Single substitutions in a nanobody against a Flavobacteriales HD/PDEase domain protein

A tryptophan, set among leucine, methionine and tyrosine side chains on neighbouring helices, marked the site studied on an HD/PDEase domain-containing protein from Flavobacteriales. Nearby loops contributed histidines and a glutamate. All structures and outcomes were computed, and none was checked by experiment.

Target sequence (possibly a single domain of the protein): MDFSEAKDYIVERLIKELPKDLYYHGAHHTFDVVKSVHSLSVAEKLSNADFFVLLTAAYFHDAGYIYRYEHNEPIAVKMARKSLPDFGYSPEQIDVIENIIMATSHSIEPKTKLEMIMCDADHDYFGRHDYQKIAVSLRKELAVYEAEYSDEIWLDMQIKYLENNHRYYTETAIREKQPQKEHRIQVLKNQLDVLVNA

Starting nanobody: QVQLVESGGGLVQPRGSLRLSCAASGFTLQYLRTSWYRQAPGKEREMVSTIREVRNYINYSDSVKGRFTISRDNAKNTVYLHMNSLKPEDTAVYYCNAYSAFIDPWGQGTQVTVSS

The two are predicted to dock like this:
């Protein structure tokens, strides 16, 4: 497997071909997730082979946004299956990469350690100080592709997602990210209470 | 909890009509991209129609254009598919999906059978 060539290939495609109005799902999001994958992989003591398979999946996981906004994980998988053999990836490695990419879908629970690290990395910012900046970018993107939300609805959506639909899977992410995520939820709830009671 | 429930399927004669309903609970359907899909035996699931809030967007597949109408009742938190001039090739399980950055629920499906 030639990770460096696979990375260069998909990074070039992300930079050149992603729609410009993906304020959240731009190439910068992929780079941020890759950084989190690296940190989690070290803390979780991944082998070199597992690490590069996971990094490949992280670089590819949102590539489907080139073609479609909704349900794009299968498109990212098709792109990986088409290109990765040319970079010396085995069919077994590509099957693992497919499962990791598909695990980032809202409807799929991660089953393996690699899938869990990927899911935690994809939502690393929920436990970081820059949450609000990133959430503003998502709101802006959703105004193009989904809806313009009122402040009340936007706050309620974030609270519901953080409480009911997201969880961290790895011991590292639970230890390091869960406390700040819980603080974030309280901040959002307080903001909603102020807004509703004004 | 987030849930979509389809209803209104059944057996209908050719050139007949049906109205499918997709009722949402646990979230506000108005703001999500809501689509009807169908899957006939031995075929891949295909998009039939989509409705979304932004720009009041509505789209239909070529196979149903002019015969099917999608609509939304925000007070009832429900999306409808009005199917007219039904043909045997419209026979399928019809699924409702609502999509956002946060959630991607699917209904269980409702069977539509158009007799030949």
């Amino acid at each position: 497997m030639d990770f460096s060539e696979a990375k260069d290939y998909i990074v070039e495609r992300l930079i050149k071909e992603l729609p410009k109005d993906l304020y959240y799902h731009g190439a910068h999001h992929t780079f941020d997730v890759v950084k989190s994958v690296h940190s989690l992989s070290v803390a979780e003591k991944l082998s070199n082979a597992d690490f590069f398979v996971l990094l490949t999946a992280a670089y590819f996981h949102d590539a489907g946004y080139i073609y479609r906004y909704e349900h794009n994980e299968p498109i990212a998988v098709k792109m990986a299956r088409k290109s990765l053999p040319d970079f010396g990836y085995s069919p077994e490695q590509i099957d693992v990469i497919e499962n990791i990419i598909m695990a980032t879908s809202h409807s799929i629970e991660p089953k393996t350690k690699l899938e869990m690290i990927m899911c935690d990395a994809d939502h690393d910012y929920f436990g970081r100080h820059d949450y609000q900046k990133i959430a503003v970018s998502l709101r802006k993107e959703l105004a193009v592709y989904e809806a313009e939300y009122s402040d009340e609805i936007w706050l309620d959506m974030q609270i519901k997602y953080l409480e009911n639909n997201h969880r961290y899977y790895t011991e590292t992410a639970i230890r390091e990210k869960q406390p700040q995520k819980e603080h974030r939820i309280q901040v959002l709830k307080n903001q909603l209470d102020v807004l509703v009671n004004a | 909890q987030v849930q979509l429930v389809e209803s209104g399927g059944g057996l209908v004669q050719p050139r007949g009509s049906l109205r499918l309903s997709c009722a949402a609970s646990g979230f506000t359907l108005q703001y999500l991209r809501t689509s009807w899909y169908r899957q006939a035996p031995g075929k891949e699931r295909e998009m039939v129609s989509t409705i979304r809030e932004v720009r009041n967007y509505i789209n239909y597949s070529d196979s149903v254009k002019g015969r099917f109408t999608i609509s939304r009742d925000n007070a009832k938190n429900t999306v409808y598919l009005h199917m007219n001039s039904l043909k045997p090739e419209d026979t399928a399980v019809y699924y409702c999906n609502a999509y956002s950055a946060f959630i991607d629920p699917w209904g269980q499906g409702t069977q539509v059978t158009v007799s030949s």

Residues were numbered sequentially along each chain, not by an antibody scheme. Each step made one substitution in the incumbent, the best nanobody up to that point, and was compared with it.

Step 1. E53I replaced a CDR2 glutamate that lay against the target's Ala147. The variant came out behind in the prediction. It could not be placed reliably on the target, so the cause was uncertain. A branched hydrocarbon may have suited this loop less well than a flexible, charged side chain.

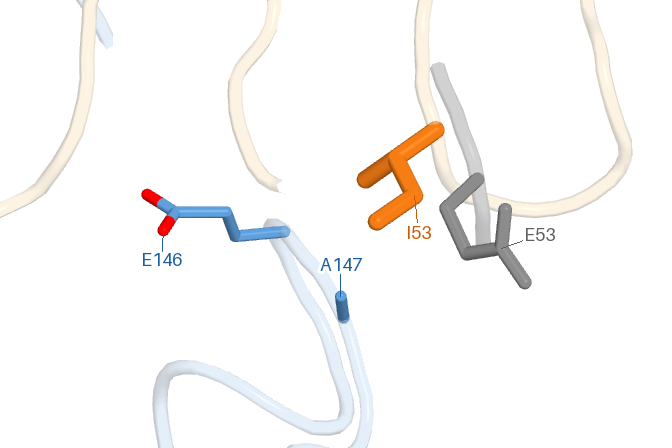
E53I near target Glu146 and Ala147, with the old side chain in gray, the new one in orange and target residues in blue. Only one of the repeated predictions is pictured each time, with dashes for its possible hydrogen bonds; only those that persist from model to model count as bonds in the text.

Step 2. S100N enlarged a CDR3 serine that only grazed the target's His106 and Glu146. The predicted effect was negative. No dependable binding geometry emerged, and the serine's faint contacts did little to explain why.

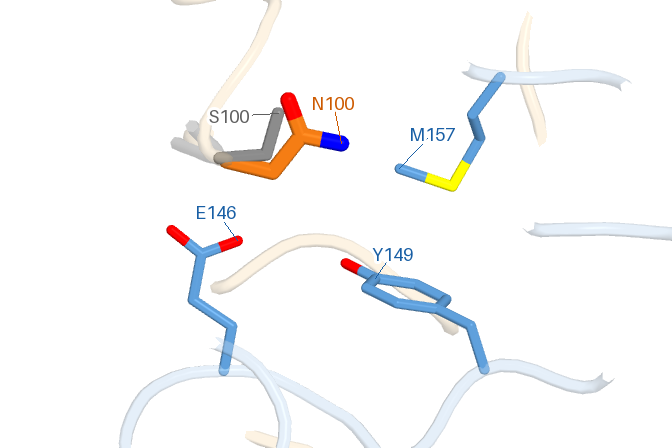
S100N with target Glu146, Tyr149 and Met157.

Step 3. R52K exchanged a CDR2 arginine that was hydrogen-bonded to the backbone of the target's Tyr145. The variant was predicted to bind better and became the incumbent. Lys52 formed a salt bridge with the target's Glu70. Both side chains are positive, so the gain probably came from placement, with lysine's compact amino group reaching the carboxylate more readily.

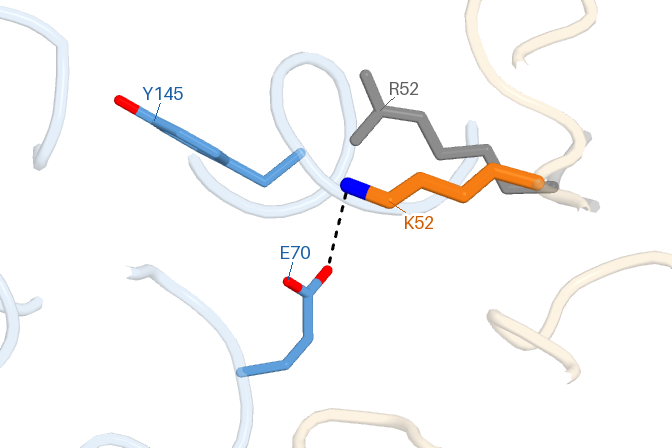
R52K with target Glu70 and Tyr145.

Step 4. S100N was tried on the Lys52 background, where the backbone of Ser100 made a hydrogen bond to the target's His106. It came out behind in the prediction. Asn100 merely brushed target His106, Glu146, Tyr149 and Met157, and the hydrogen bond was gone. The larger side chain may have nudged the loop out of position.

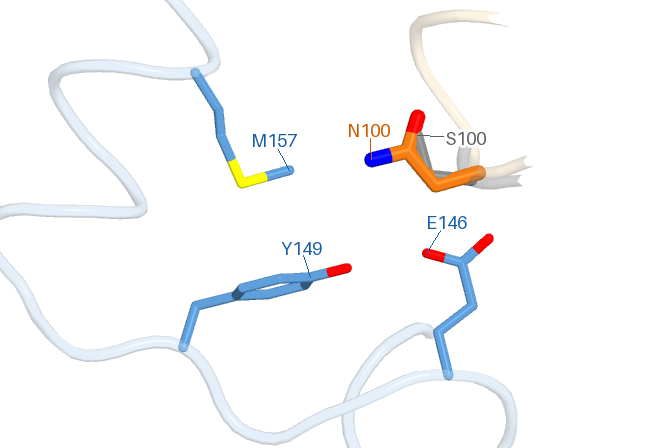
S100N in the Lys52 design, with target Glu146, Tyr149 and Met157.

Step 5. I103E put a negative charge at a CDR3 position in marginal contact with the target's His106 and Asn165. The result was expected to be a weaker binder, and its placement was unresolved. Ile103 may have supported the loop's shape, but its target contacts did not account for the loss.

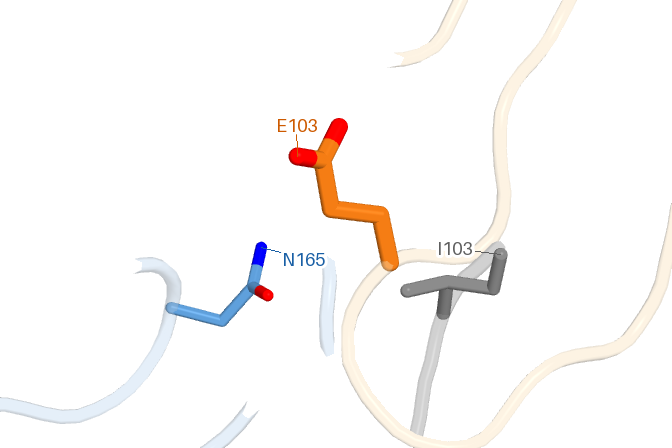
I103E laid onto the earlier design's pose, with target Asn165.

Step 6. R55Y replaced a CDR2 arginine that donated a hydrogen bond to the backbone of the target's Val144. The predicted effect was strongly negative, and no trustworthy complex was obtained. Val144 lies near the end of a helix, where exposed carbonyls often favor a positive hydrogen-bond donor. A rigid, neutral tyrosine was probably a poor substitute.

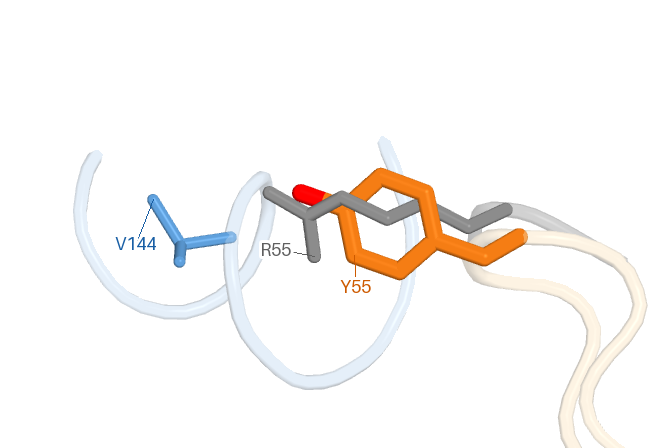
R55Y with target Val144.

Step 7. Q30Y altered a CDR1 glutamine that had no persistent contact with the target. The variant was predicted to bind worse. Tyr30 found no lasting partner either, while in CDR2 Glu53 left the target's Ala147 and Val54 lost its main-chain hydrogen bond with the target's Glu146. This suggested an indirect effect on how the neighbouring loop sat.

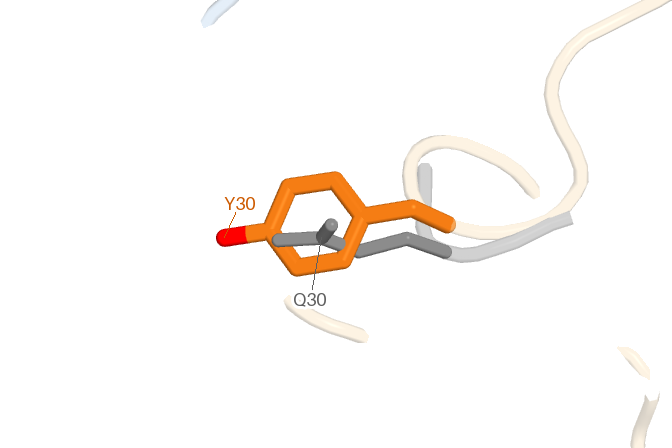
Q30Y, with no target residue close enough to be drawn.

Step 8. S100R introduced a long, positive side chain at the serine whose backbone bonded to the target's His106. It came out far behind in the prediction, without a credible bound arrangement. Taken with the asparagine results, this suggested that the position had little room for anything larger than serine.

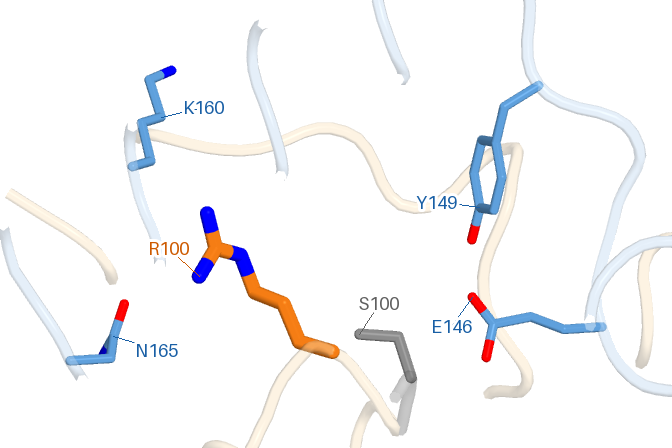
S100R laid onto the earlier design's pose, with target Glu146, Tyr149, Lys160 and Asn165.

Step 9. Y31V shortened a CDR1 tyrosine that rested on the target's Ala147, Tyr149 and Ile153 and bonded through its backbone to Tyr149. A much weaker binder was expected, and the model settled on no reliable pose. Valine is also hydrophobic but was probably too small to cover the surface spanned by the ring.

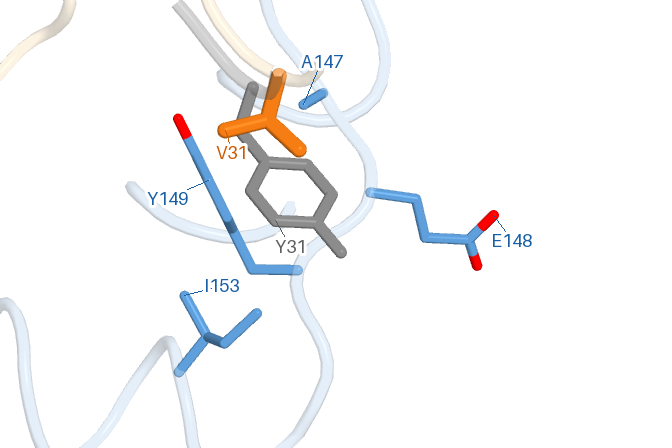
Y31V with target Ala147, Glu148, Tyr149 and Ile153.

Step 10. F102L replaced the CDR3 phenylalanine nestled against the target's Trp154, Met157 and Tyr161. The variant was predicted to bind far worse and could not be docked with confidence. Leucine kept the nonpolar character but lacked the flat ring, which likely fitted these aromatic and sulfur-containing neighbours better.

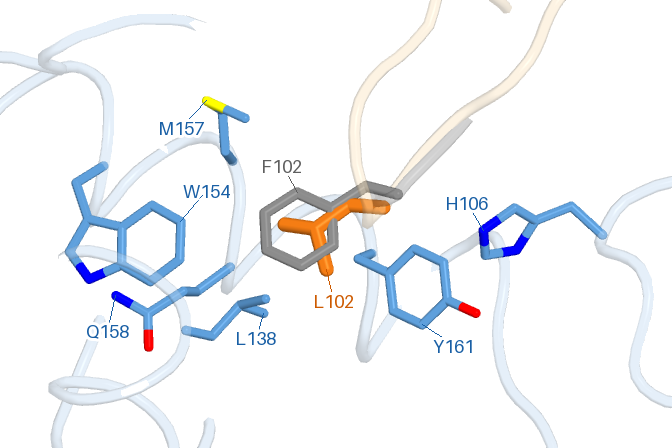
F102L with target His106, Leu138, Trp154, Met157, Gln158 and Tyr161.

Step 11. A101H enlarged a CDR3 alanine that touched the target's Leu142 and made backbone hydrogen bonds to target His106 and Glu146. The predicted effect was strongly positive, and the variant became the incumbent. His101 kept those bonds and the Leu142 contact while also reaching the target's Tyr24 and Leu138. Its ring apparently filled space that the methyl group had left empty, without disturbing the main chain.

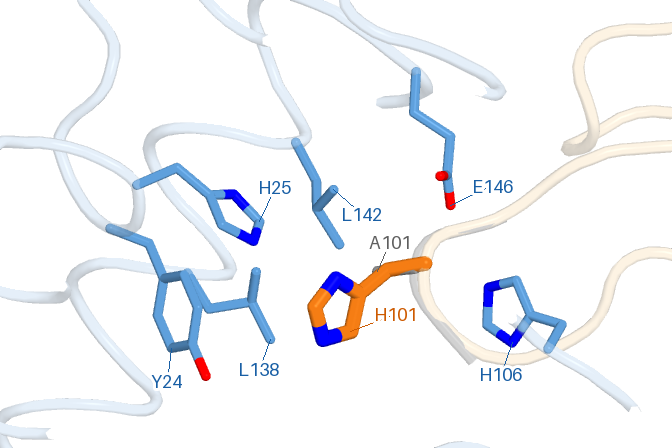
A101H with target Tyr24, His25, His106, Leu138, Leu142 and Glu146.

Step 12. D104L exchanged a CDR3 aspartate that hydrogen-bonded to the target's His71 and lay against both that residue and target His106. It fell far behind in the prediction, and its binding mode was left undetermined. Leucine is similar in shape but its side chain cannot accept a hydrogen bond, which probably made it a poor partner for the histidines.

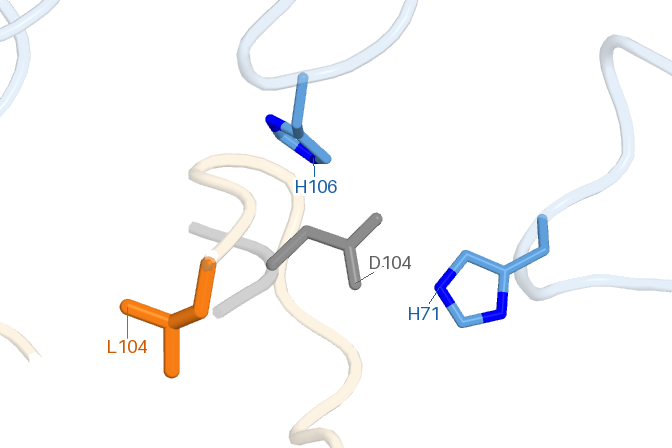
D104L laid onto the earlier design's pose, with target His71 and His106.

Step 13. F102S put a small polar residue in place of the ring that contacted the target's Trp154, Met157 and Tyr161. The variant was expected to be a far weaker binder. Ser102 retained only the Tyr161 contact, and the adjacent His101 lost touch with the target's Tyr24. The phenylalanine therefore seemed both to fill the hydrophobic pocket and to steady its neighbour.

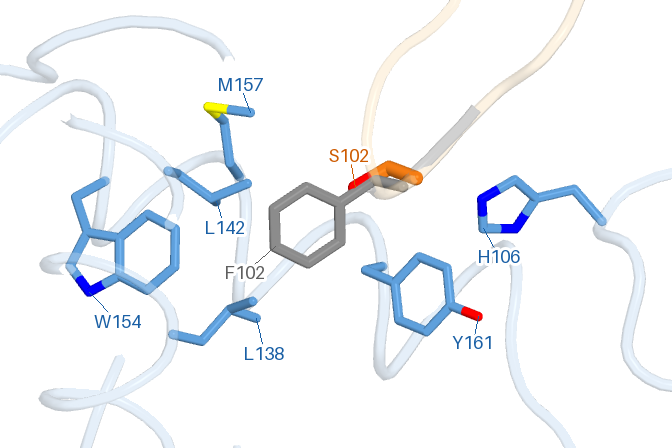
F102S with target His106, Leu138, Leu142, Trp154, Met157 and Tyr161.

Step 14. F102I placed a beta-branched side chain at the same position, where phenylalanine met the target's Trp154, Met157 and Tyr161. Predicted binding was much worse, and no convincing pose was found. As with leucine, hydrophobicity alone appeared insufficient without the size and shape of the ring.

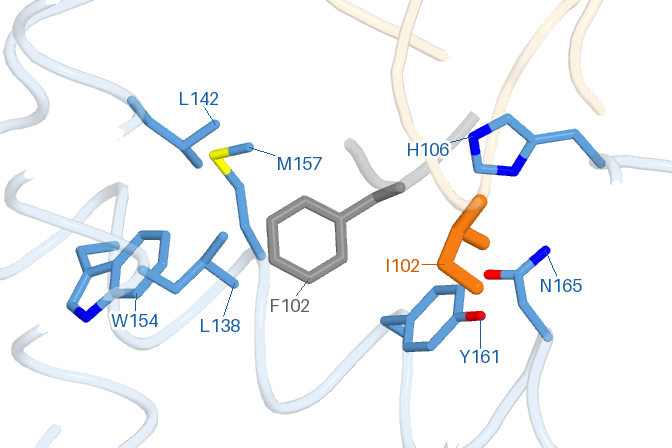
F102I laid onto the earlier design's pose, with target His106, Leu138, Leu142, Trp154, Met157, Tyr161 and Asn165.

Step 15. R33K exchanged a CDR1 arginine that lay against the target's Glu70 and formed a salt bridge with it. The predicted effect was negative. Lys33 kept the same interactions, so the contacts did not explain the result. Arginine's broader guanidinium group may have engaged the carboxylate better from this position, although the same exchange had helped at position 52.

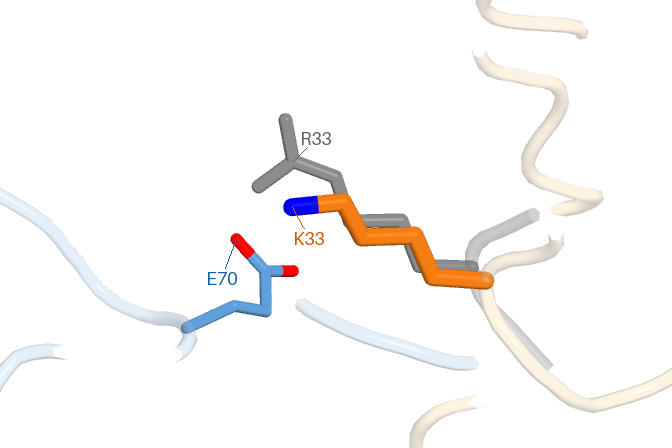
R33K with target Glu70.

Step 16. R55L put a nonpolar side chain in place of the arginine bonded to the backbone of the target's Val144. The variant came out well behind in the prediction, by a large margin. Leu55 only skimmed the target's Glu146, Glu53 parted from the target's Ala147, and Val54 lost its main-chain bond to Glu146. Together with the tyrosine result, this suggested that Arg55 helped hold CDR2 against the target.

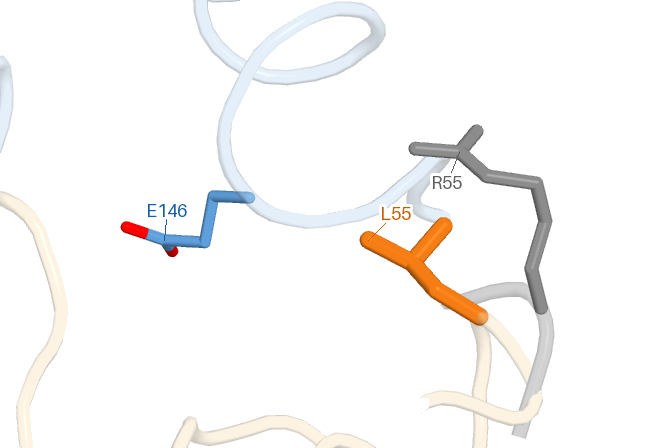
R55L with the old binder laid onto the new pose, showing target Glu146.

The best design overall was the incumbent from step 11, carrying R52K and A101H. It was predicted to bind far better than the starting nanobody, with moderate confidence in the modelled interface. In that complex, Lys52 both paired with the target's Glu70 and hydrogen-bonded to the backbone of the target's Tyr145.

Final nanobody: QVQLVESGGGLVQPRGSLRLSCAASGFTLQYLRTSWYRQAPGKEREMVSTIKEVRNYINYSDSVKGRFTISRDNAKNTVYLHMNSLKPEDTAVYYCNAYSHFIDPWGQGTQVTVSS

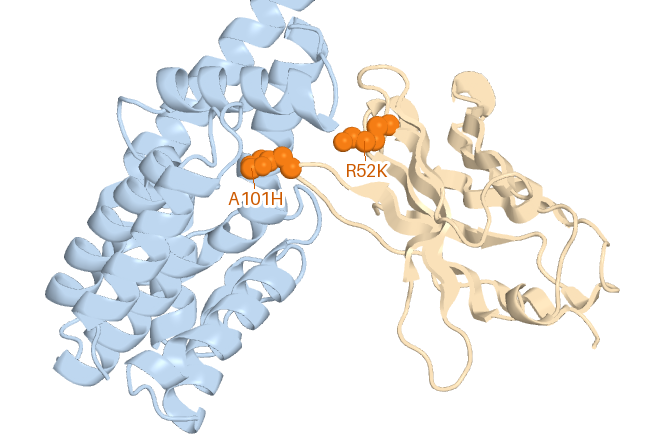
The whole final complex, with the target in pale blue, the binder in pale orange and the side chains that differ from the start as orange spheres.

The predictions favored rings on the target's hydrophobic surfaces. The binder's Phe102 suited target Trp154, Met157 and Tyr161, and its His101 suited target Tyr24, Leu138 and Leu142. The binder's Tyr31 covered the patch formed by target Ala147, Tyr149 and Ile153.

Around these rings, the predictions favored specific polar partners. The binder's Arg33 and Lys52 paired with target Glu70, its Arg55 bonded to the backbone of target Val144, and its Asp104 met target His71 and His106. A small serine at binder position 100 preserved a backbone bond to target His106, and the better designs kept CDR2 seated along target Glu146 and Ala147.

The predictions argued against smaller, non-aromatic residues at binder positions 31 and 102, larger ones at 100, and hydrophobic replacements at 53, 55 and 104. They also disfavored tyrosine at 30 and glutamate at 103, although those positions had little or no target contact. Arginine and lysine were not interchangeable: arginine was favored at 33 and lysine at 52.